Engineer: The target is a bacterial ChsH2 rubredoxin-like zinc ribbon domain-containing protein.

Target sequence: MANKVVNAAKCRKCGKLTYPTHFYCPACGATEFDAVPIEGEGRLLTWTRCYNLSLDYDDLFIALGIVEMDMGIRALGQLRIEEPRTGMRVRATVGPVRDVNGRDVYGLIFESAEPVAAEA

Starting minibinder: NRRRRRSFLNFLKKIIKYFFEEDGGDIGDAVDLIFELFEYFDIPAEEFERPFRKAKNAEELIRVIERFFFRQ

Predicted starting complex, target first:
Amino acid sequence: MANKVVNAAKCRKCGKLTYPTHFYCPACGATEFDAVPIEGEGRLLTWTRCYNLSLDYDDLFIALGIVEMDMGIRALGQLRIEEPRTGMRVRATVGPVRDVNGRDVYGLIFESAEPVAAEA
Amino acid sequence: NRRRRRSFLNFLKKIIKYFFEEDGGDIGDAVDLIFELFEYFDIPAEEFERPFRKAKNAEELIRVIERFFFRQ
Repeated sequence: MANKVVNAAKCRKCGKLTYPTHFYCPACGATEFDAVPIEGEGRLLTWTRCYNLSLDYDDLFIALGIVEMDMGIRALGQLRIEEPRTGMRVRATVGPVRDVNGRDVYGLIFESAEPVAAEA
Repeated sequence: NRRRRRSFLNFLKKIIKYFFEEDGGDIGDAVDLIFELFEYFDIPAEEFERPFRKAKNAEELIRVIERFFFRQ
């Protein structure tokens, strides 16, 4: 089933929120979780350009980032940001990140959430 | 090529930093994310999954990653 939401996991026993999902809760060892959508704003911790290593064409790349989300997890996703800067505010969205055999694969995409600078 | 591999390797080290060393998570979290990236970029790494999973700390994991990317 195609789902336009990327989820973190919340442990049903202790409430710890984690991403990526685990078989065991790292805090208490329980195995039952509730899905919690990854959404909202965060802070960009680091980023890089990643070239597609499976292609021969040298100019193809994507920007990837690691984000500390306000909701309390760290998440990995693609950046749609012209000038990424470590520490900037970003907003999580979900969108097509890859095409596999004519089908879109959805994943986290981060956009700038920086306030517009006042020029006056 | 080797420049691309070095850049990607450096990002994998940041995954270890932010999802294991600083976040207080399990090293398995970092390995899970690394293999998700391998699938995303169609990097054939199935035969190396066991060495990645056997790493018990960040230094061992980094050595396995370096061997994978720079094996000759």

Analyst: All structures and binding outcomes here come from a prediction model, not from laboratory measurement.

Engineer: The first round pairs R4N with A58S. The binder's Arg4, in helix 1, packs against target Tyr51 and hydrogen-bonds to target Tyr57's backbone; Ala58, in helix 4, makes no lasting contact.

Analyst: The pair is predicted to bind better and becomes the parent. Asn4 keeps the packing and bonds to Tyr51's backbone instead. Ser58 stays off the target, so the short amide is the likelier cause, though neither replacement is isolated.

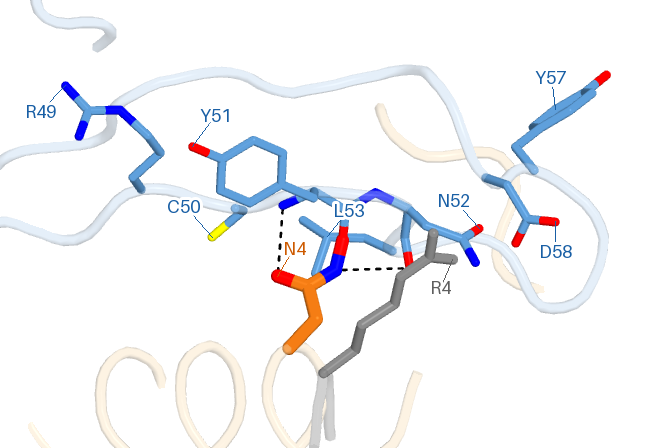
R4N near target Tyr51 and Tyr57, with the old side chain gray, the new one orange and target residues blue. These views use one predicted model apiece and draw its polar contacts as dashes; the text counts only contacts that most of the models share.

Engineer: What about F8Q with I43V? Phe8, in helix 1, rests on target Cys50 and Leu53, and loop residue Ile43 also meets Leu53.

Analyst: That scores below the parent. Neither new residue holds a contact, and binder Tyr40 loses its hydrogen bonds. Uncovering the nonpolar patch may contribute.

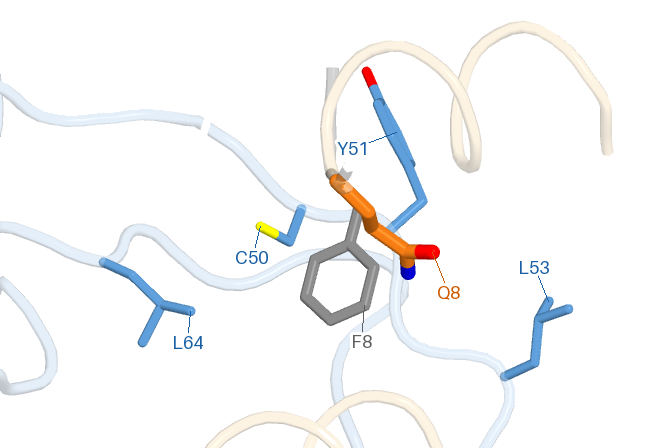
F8Q beside target Cys50 and Leu53.

Engineer: Next come F11H, L33I and E39L. Phe11, in helix 1, lies against target Trp47, Thr48, Leu64, Gly65, Ile66 and Leu76. In helix 2, Leu33 touches target Pro20 and Leu76, and Glu39's backbone bonds to target Arg98.

Analyst: This variant is far less likely to bind, by the model, which finds no reliable placement. I suspect polar histidine suits that largely hydrophobic strand surface poorly, but three things change together.

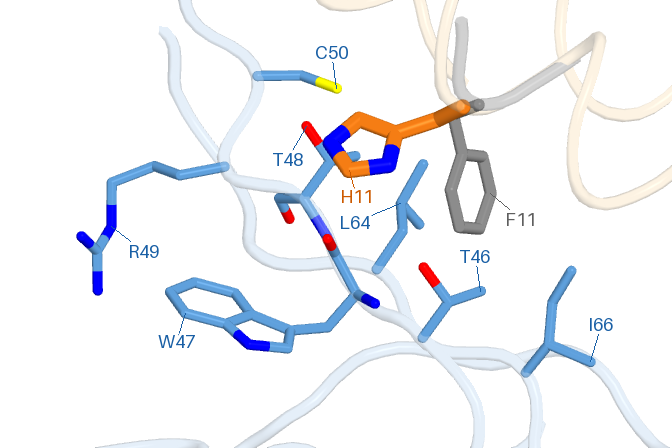
F11H overlaid on the parent's pose, near target Trp47, Leu64 and Ile66.

Engineer: And F8Y with Y40I? Phe8 covers target Cys50 and Leu53. Tyr40, in helix 2, packs against target Ile62, Val97 and Arg98, hydrogen-bonding to the last two and to Gln78.

Analyst: It ranks lower. Tyr8 preserves the packing, while Ile40 touches target Val97 and Val105 and retains only the backbone bond to Arg98. The lost side-chain hydrogen bonds are a plausible cost.

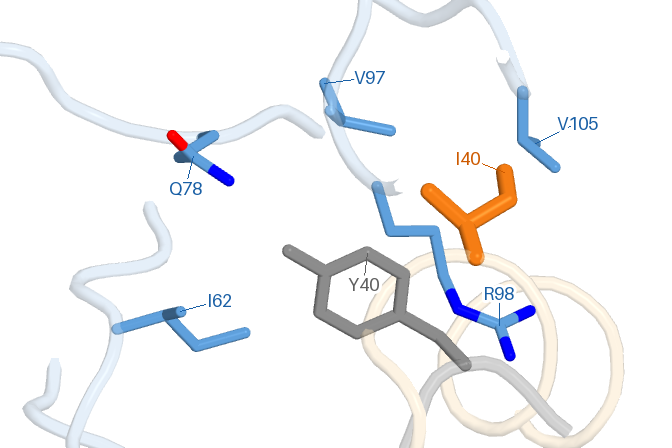
Y40I among target Gln78, Val97 and Val105.

Engineer: Take N4E, F11D and Y40F, which alter the contacts with target Tyr51, the hydrophobic strands and Gln78, respectively.

Analyst: The combination is computed to be strongly unfavorable, with no dependable pose. Burying aspartate's charge where Phe11 sat is probably costly, so this says little about the other two.

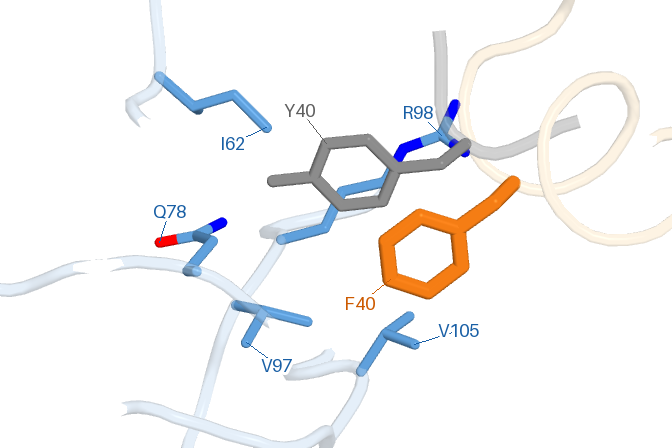
Y40F overlaid on the parent's pose, near target Gln78 and Val97.

Engineer: How do D23M and Y40W fare? Asp23, in a loop, grazes target Arg74, and Tyr40 has its bonds around target Gln78.

Analyst: They rank about level with the parent, which stays. Met23 packs against Arg74. Trp40 spreads over target Leu64, Leu76, Gly77, Gln78 and Val97 and gains a backbone hydrogen bond with Tyr57, perhaps offsetting the bonds it loses.

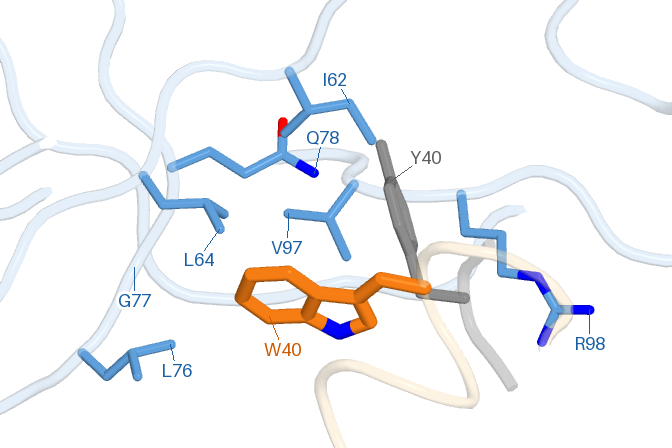
Y40W against target Leu64, Leu76, Gln78 and Val97.

Engineer: Now N4F, R5L and D29E. Asn4 bonds to target Tyr51; its neighbor Arg5 brushes target Leu55, and Asp29, in helix 2, brushes target Pro20.

Analyst: That scores far below the parent. The binder shifts, Phe4 settles on target Leu53, and binder Phe8 loses Cys50 and Leu53. The new ring may compete for that patch.

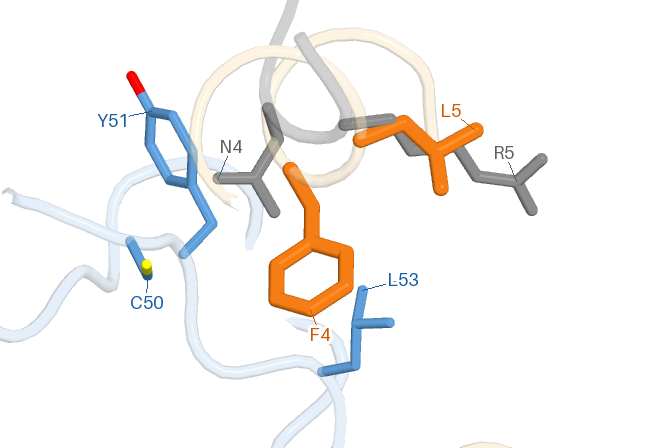
N4F and R5L near target Tyr51 and Leu53, with the old binder overlaid on the new pose.

Engineer: What does Y40Q do alone, given the tyrosine's contacts with target Ile62, Gln78, Val97 and Arg98?

Analyst: Predicted binding is essentially unchanged, and the parent stays. Gln40 keeps the Gln78 hydrogen bond and Val97 packing, suggesting the ring is dispensable.

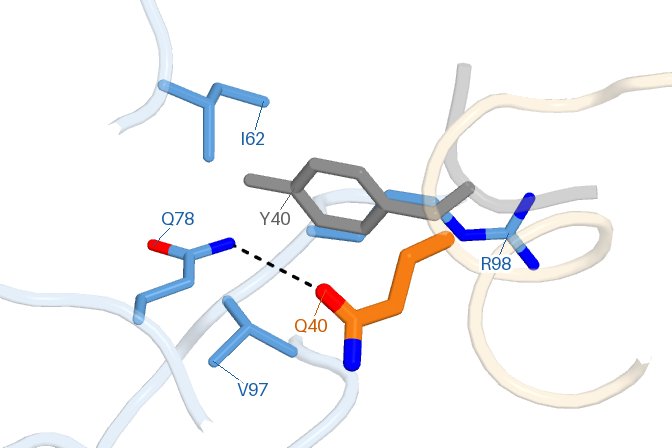
Y40Q beside target Gln78 and Val97.

Engineer: Suppose Y40Q joins L37A and K54R. Besides Tyr40's contacts, that affects Leu37 in helix 2, which lies on target Leu64 and Leu76. Lys54, in helix 3, has no steady partner.

Analyst: This ranks higher, and all three carry forward. Ala37 only skims Leu64, Gln40 now packs there while bonding to Gln78, and binder Glu39 gains a salt bridge to target Arg98. Binder Asn4 loses its hold on Tyr51. Arg54 makes no lasting contact, so smaller side chains may let helix 2 seat better, though the credit remains uncertain.

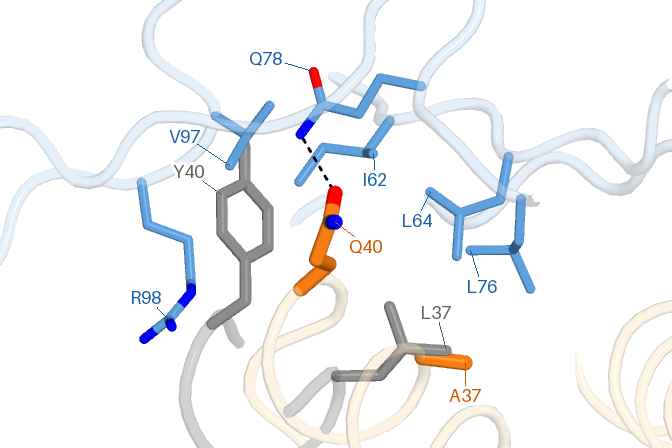
Y40Q and L37A near target Leu64, Leu76 and Gln78.

Engineer: Consider N4S, F19W and F41W. Asn4 now just skirts target Arg49 through Tyr51. Phe19, in helix 1, meets target Ile66, Arg74 and Ala75; Phe41, in helix 2, meets target Thr48, Cys50, Ile62 and Leu64.

Analyst: They are predicted to bind worse. Ser4 remains peripheral, and Trp19 keeps its packing while bonding to target Tyr19's backbone. Trp41 retains only Cys50, so it may be too bulky.

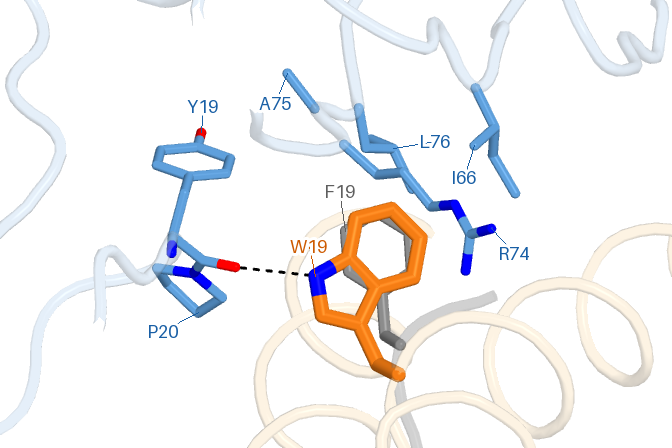
F19W near target Tyr19, Ile66 and Arg74.

Engineer: How about N4S, K14V and Q40N? Asn4 is marginal, Lys14 in helix 1 leans on target Thr46, and Gln40 contacts target Leu64, Gln78 and Val97.

Analyst: The model finds binding much less likely. Val14 still touches Thr46 and Asn40 still bonds to Gln78, but the shorter amide misses Val97. Binder Tyr18 loses target Thr46 and Ile66, and the Arg98 salt bridge disappears. These losses may add up.

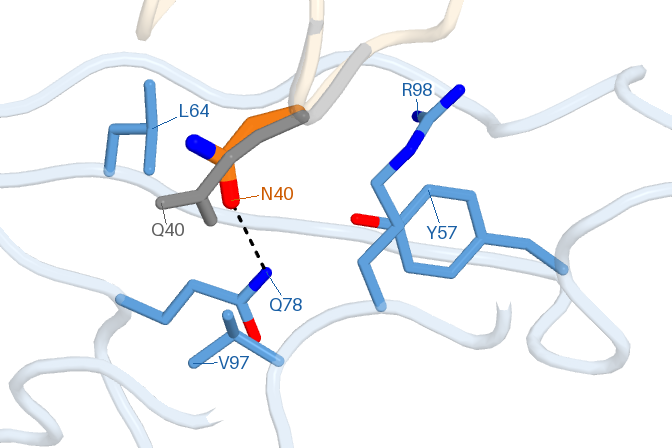
Q40N near target Leu64, Gln78 and Val97.

Engineer: And Q40L by itself, replacing the amide that bonds to target Gln78?

Analyst: It scores below the parent. Leu40 packs on target Leu64 and Val97 just as glutamine does but cannot form that bond, which suggests packing alone is insufficient at this size.

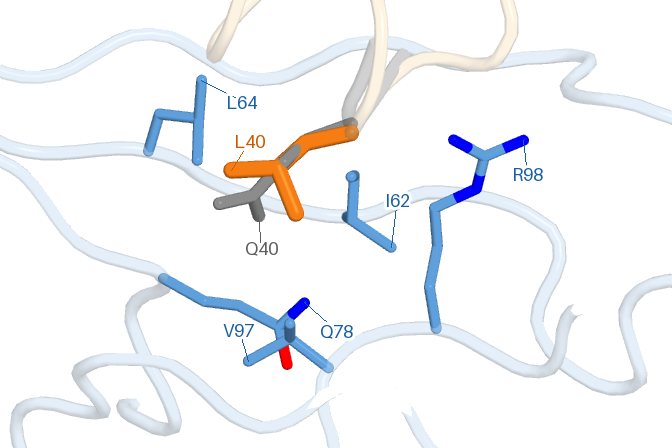
Q40L between target Leu64, Gln78 and Val97.

Engineer: Next are I15N and D23E. Ile15, in helix 1, touches target Leu76, while Asp23 lightly meets target Lys16 and Arg74.

Analyst: The pair ranks far lower, without a trustworthy pose. Glutamate keeps the charge, so the likelier problem is polar asparagine facing a leucine.

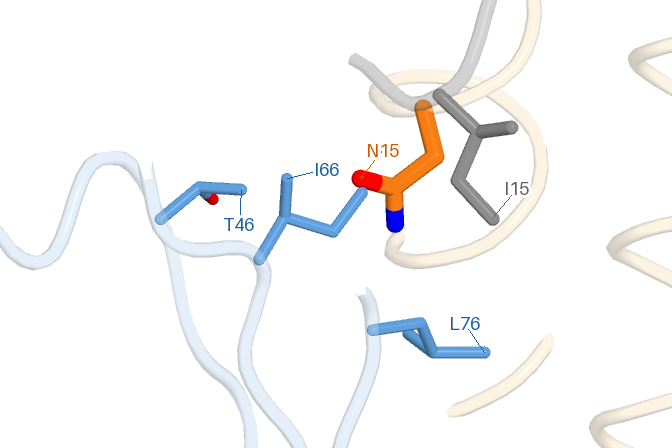
I15N near target Ile66 and Leu76.

Engineer: What of E22Q with D23T? In the binder's loop, Glu22 packs against target Arg74 and forms a salt bridge with it, with Asp23 at the fringe.

Analyst: This is computed to be highly unfavorable, and the binder finds no convincing position. Both negative charges near Arg74 vanish. Since the earlier variant with Met23 holds level, Glu22 may matter more.

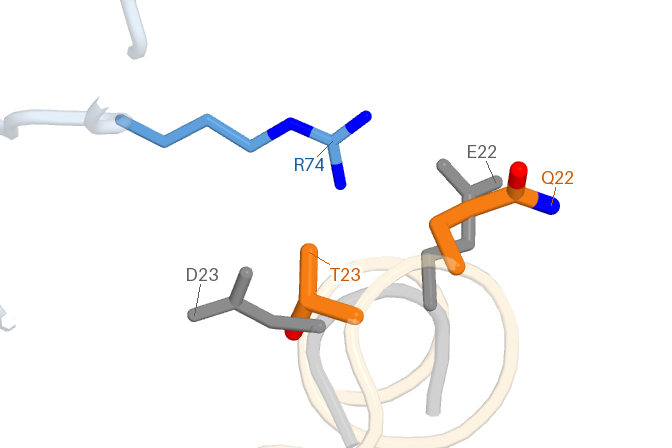
E22Q and D23T overlaid on the parent's pose, beside target Arg74.

Engineer: Then F41V, where the ring sits on target Thr48, Cys50, Ile62 and Leu64?

Analyst: Valine is predicted to bind better, giving a new parent. It keeps all but Thr48 and adds a backbone hydrogen bond to target Asn52, while binder Asn4 regains Tyr51. Together with the tryptophan result, this suggests a compact hydrophobic group fits best.

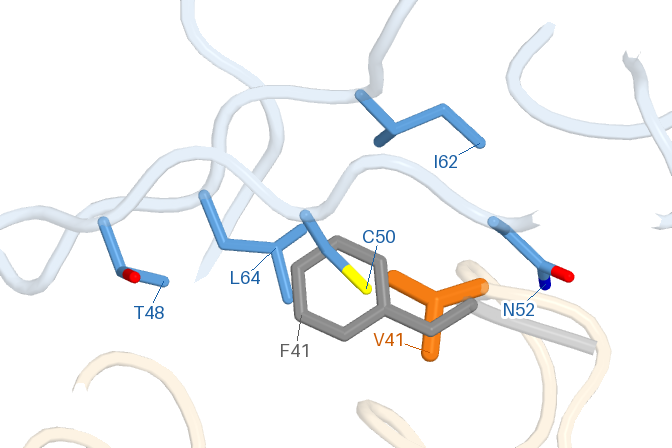
F41V among target Cys50, Asn52, Ile62 and Leu64.

Engineer: F19Y adds a hydroxyl to the ring lying on target Ile66, Arg74 and Ala75. What happens?

Analyst: It scores far below the parent. The tyrosine packs against target Pro20, Ile66 and Arg74 and bonds to the backbones of Arg74 and Ala75, while binder Val41 loses its Asn52 bond. Burying a hydroxyl may be costly, but the contacts don't explain so large a drop.

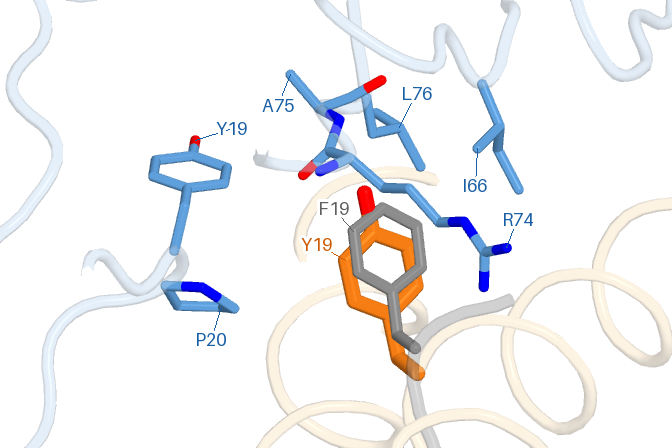
F19Y near target Pro20, Ile66, Arg74 and Ala75.

Engineer: Take F11G with L33I. Phe11 spans the target's strands from Thr46 to Leu76, and Leu33 touches target Pro20 and Leu76.

Analyst: Binding becomes far less likely, by the model. The pose moves, Gly11 scarcely reaches target Thr48, and Ile33 keeps only Leu76. Glycine removes the ring and tends to destabilize helices. Every variant lacking Phe11 drops sharply, though each carries other replacements.

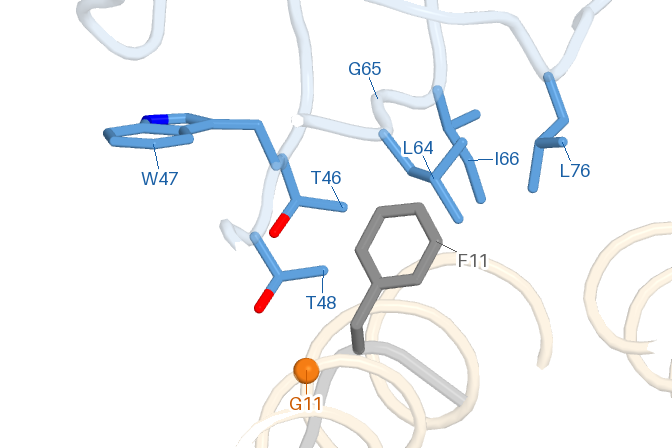
F11G facing target Trp47, Thr48, Leu64 and Ile66.

Engineer: And F8H? Phe8 now only grazes target Thr48, Cys50 and Leu64.

Analyst: Histidine ranks lower. It packs on Cys50, but binder Asn4 loses target Tyr51 and binder Gln40 loses Leu64. A more polar ring may unsettle its neighbors.

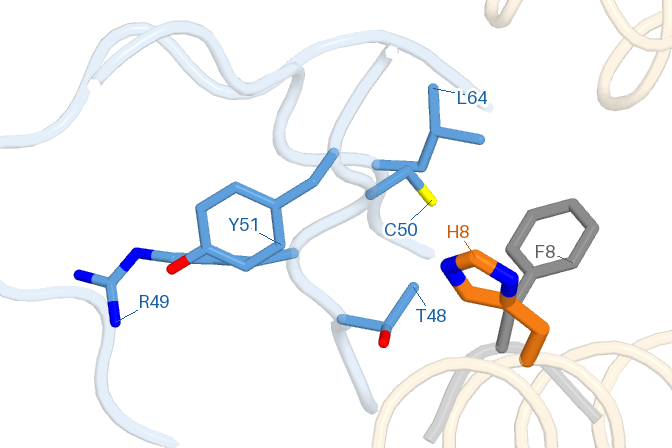
F8H near target Cys50, Tyr51 and Leu64.

Engineer: Which design comes out best overall?

Analyst: The one carrying R4N, L37A, Y40Q, F41V, K54R and A58S. It is predicted to bind far better than the start, with a confidently modelled interface.

Final sequence: NRRNRRSFLNFLKKIIKYFFEEDGGDIGDAVDLIFEAFEQVDIPAEEFERPFRRAKNSEELIRVIERFFFRQ

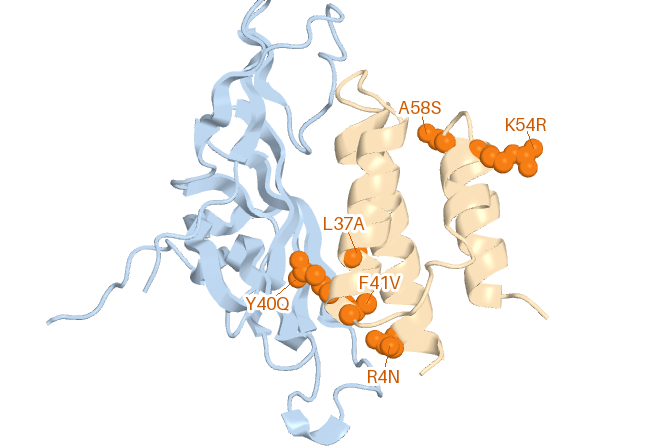
The final complex, with the target pale blue, the binder pale orange and changed side chains as orange spheres.

Engineer: So what does this target want from a binder?

Analyst: The predictions favor a hydrophobic helix 1 face over the target's strands: Phe11 at the center, Ile15 on Leu76, and Tyr18 and Phe19 by Ile66 and Arg74, with Phe8 retained at the edge. Around it they favor a short amide at binder position 4 for target Tyr51, and acidic residues at 22 and 39 for target Arg74 and Arg98. Helix 2 does best with alanine at 37, glutamine at 40 bonding to target Gln78, and compact valine at 41.

They disfavor tyrosine at 19, histidine at 8 and leucine at 40. On evidence from combined replacements, they also argue against polar residues at 11 or 15, glycine at 11, tryptophan at 41 and neutralizing the acidic loop.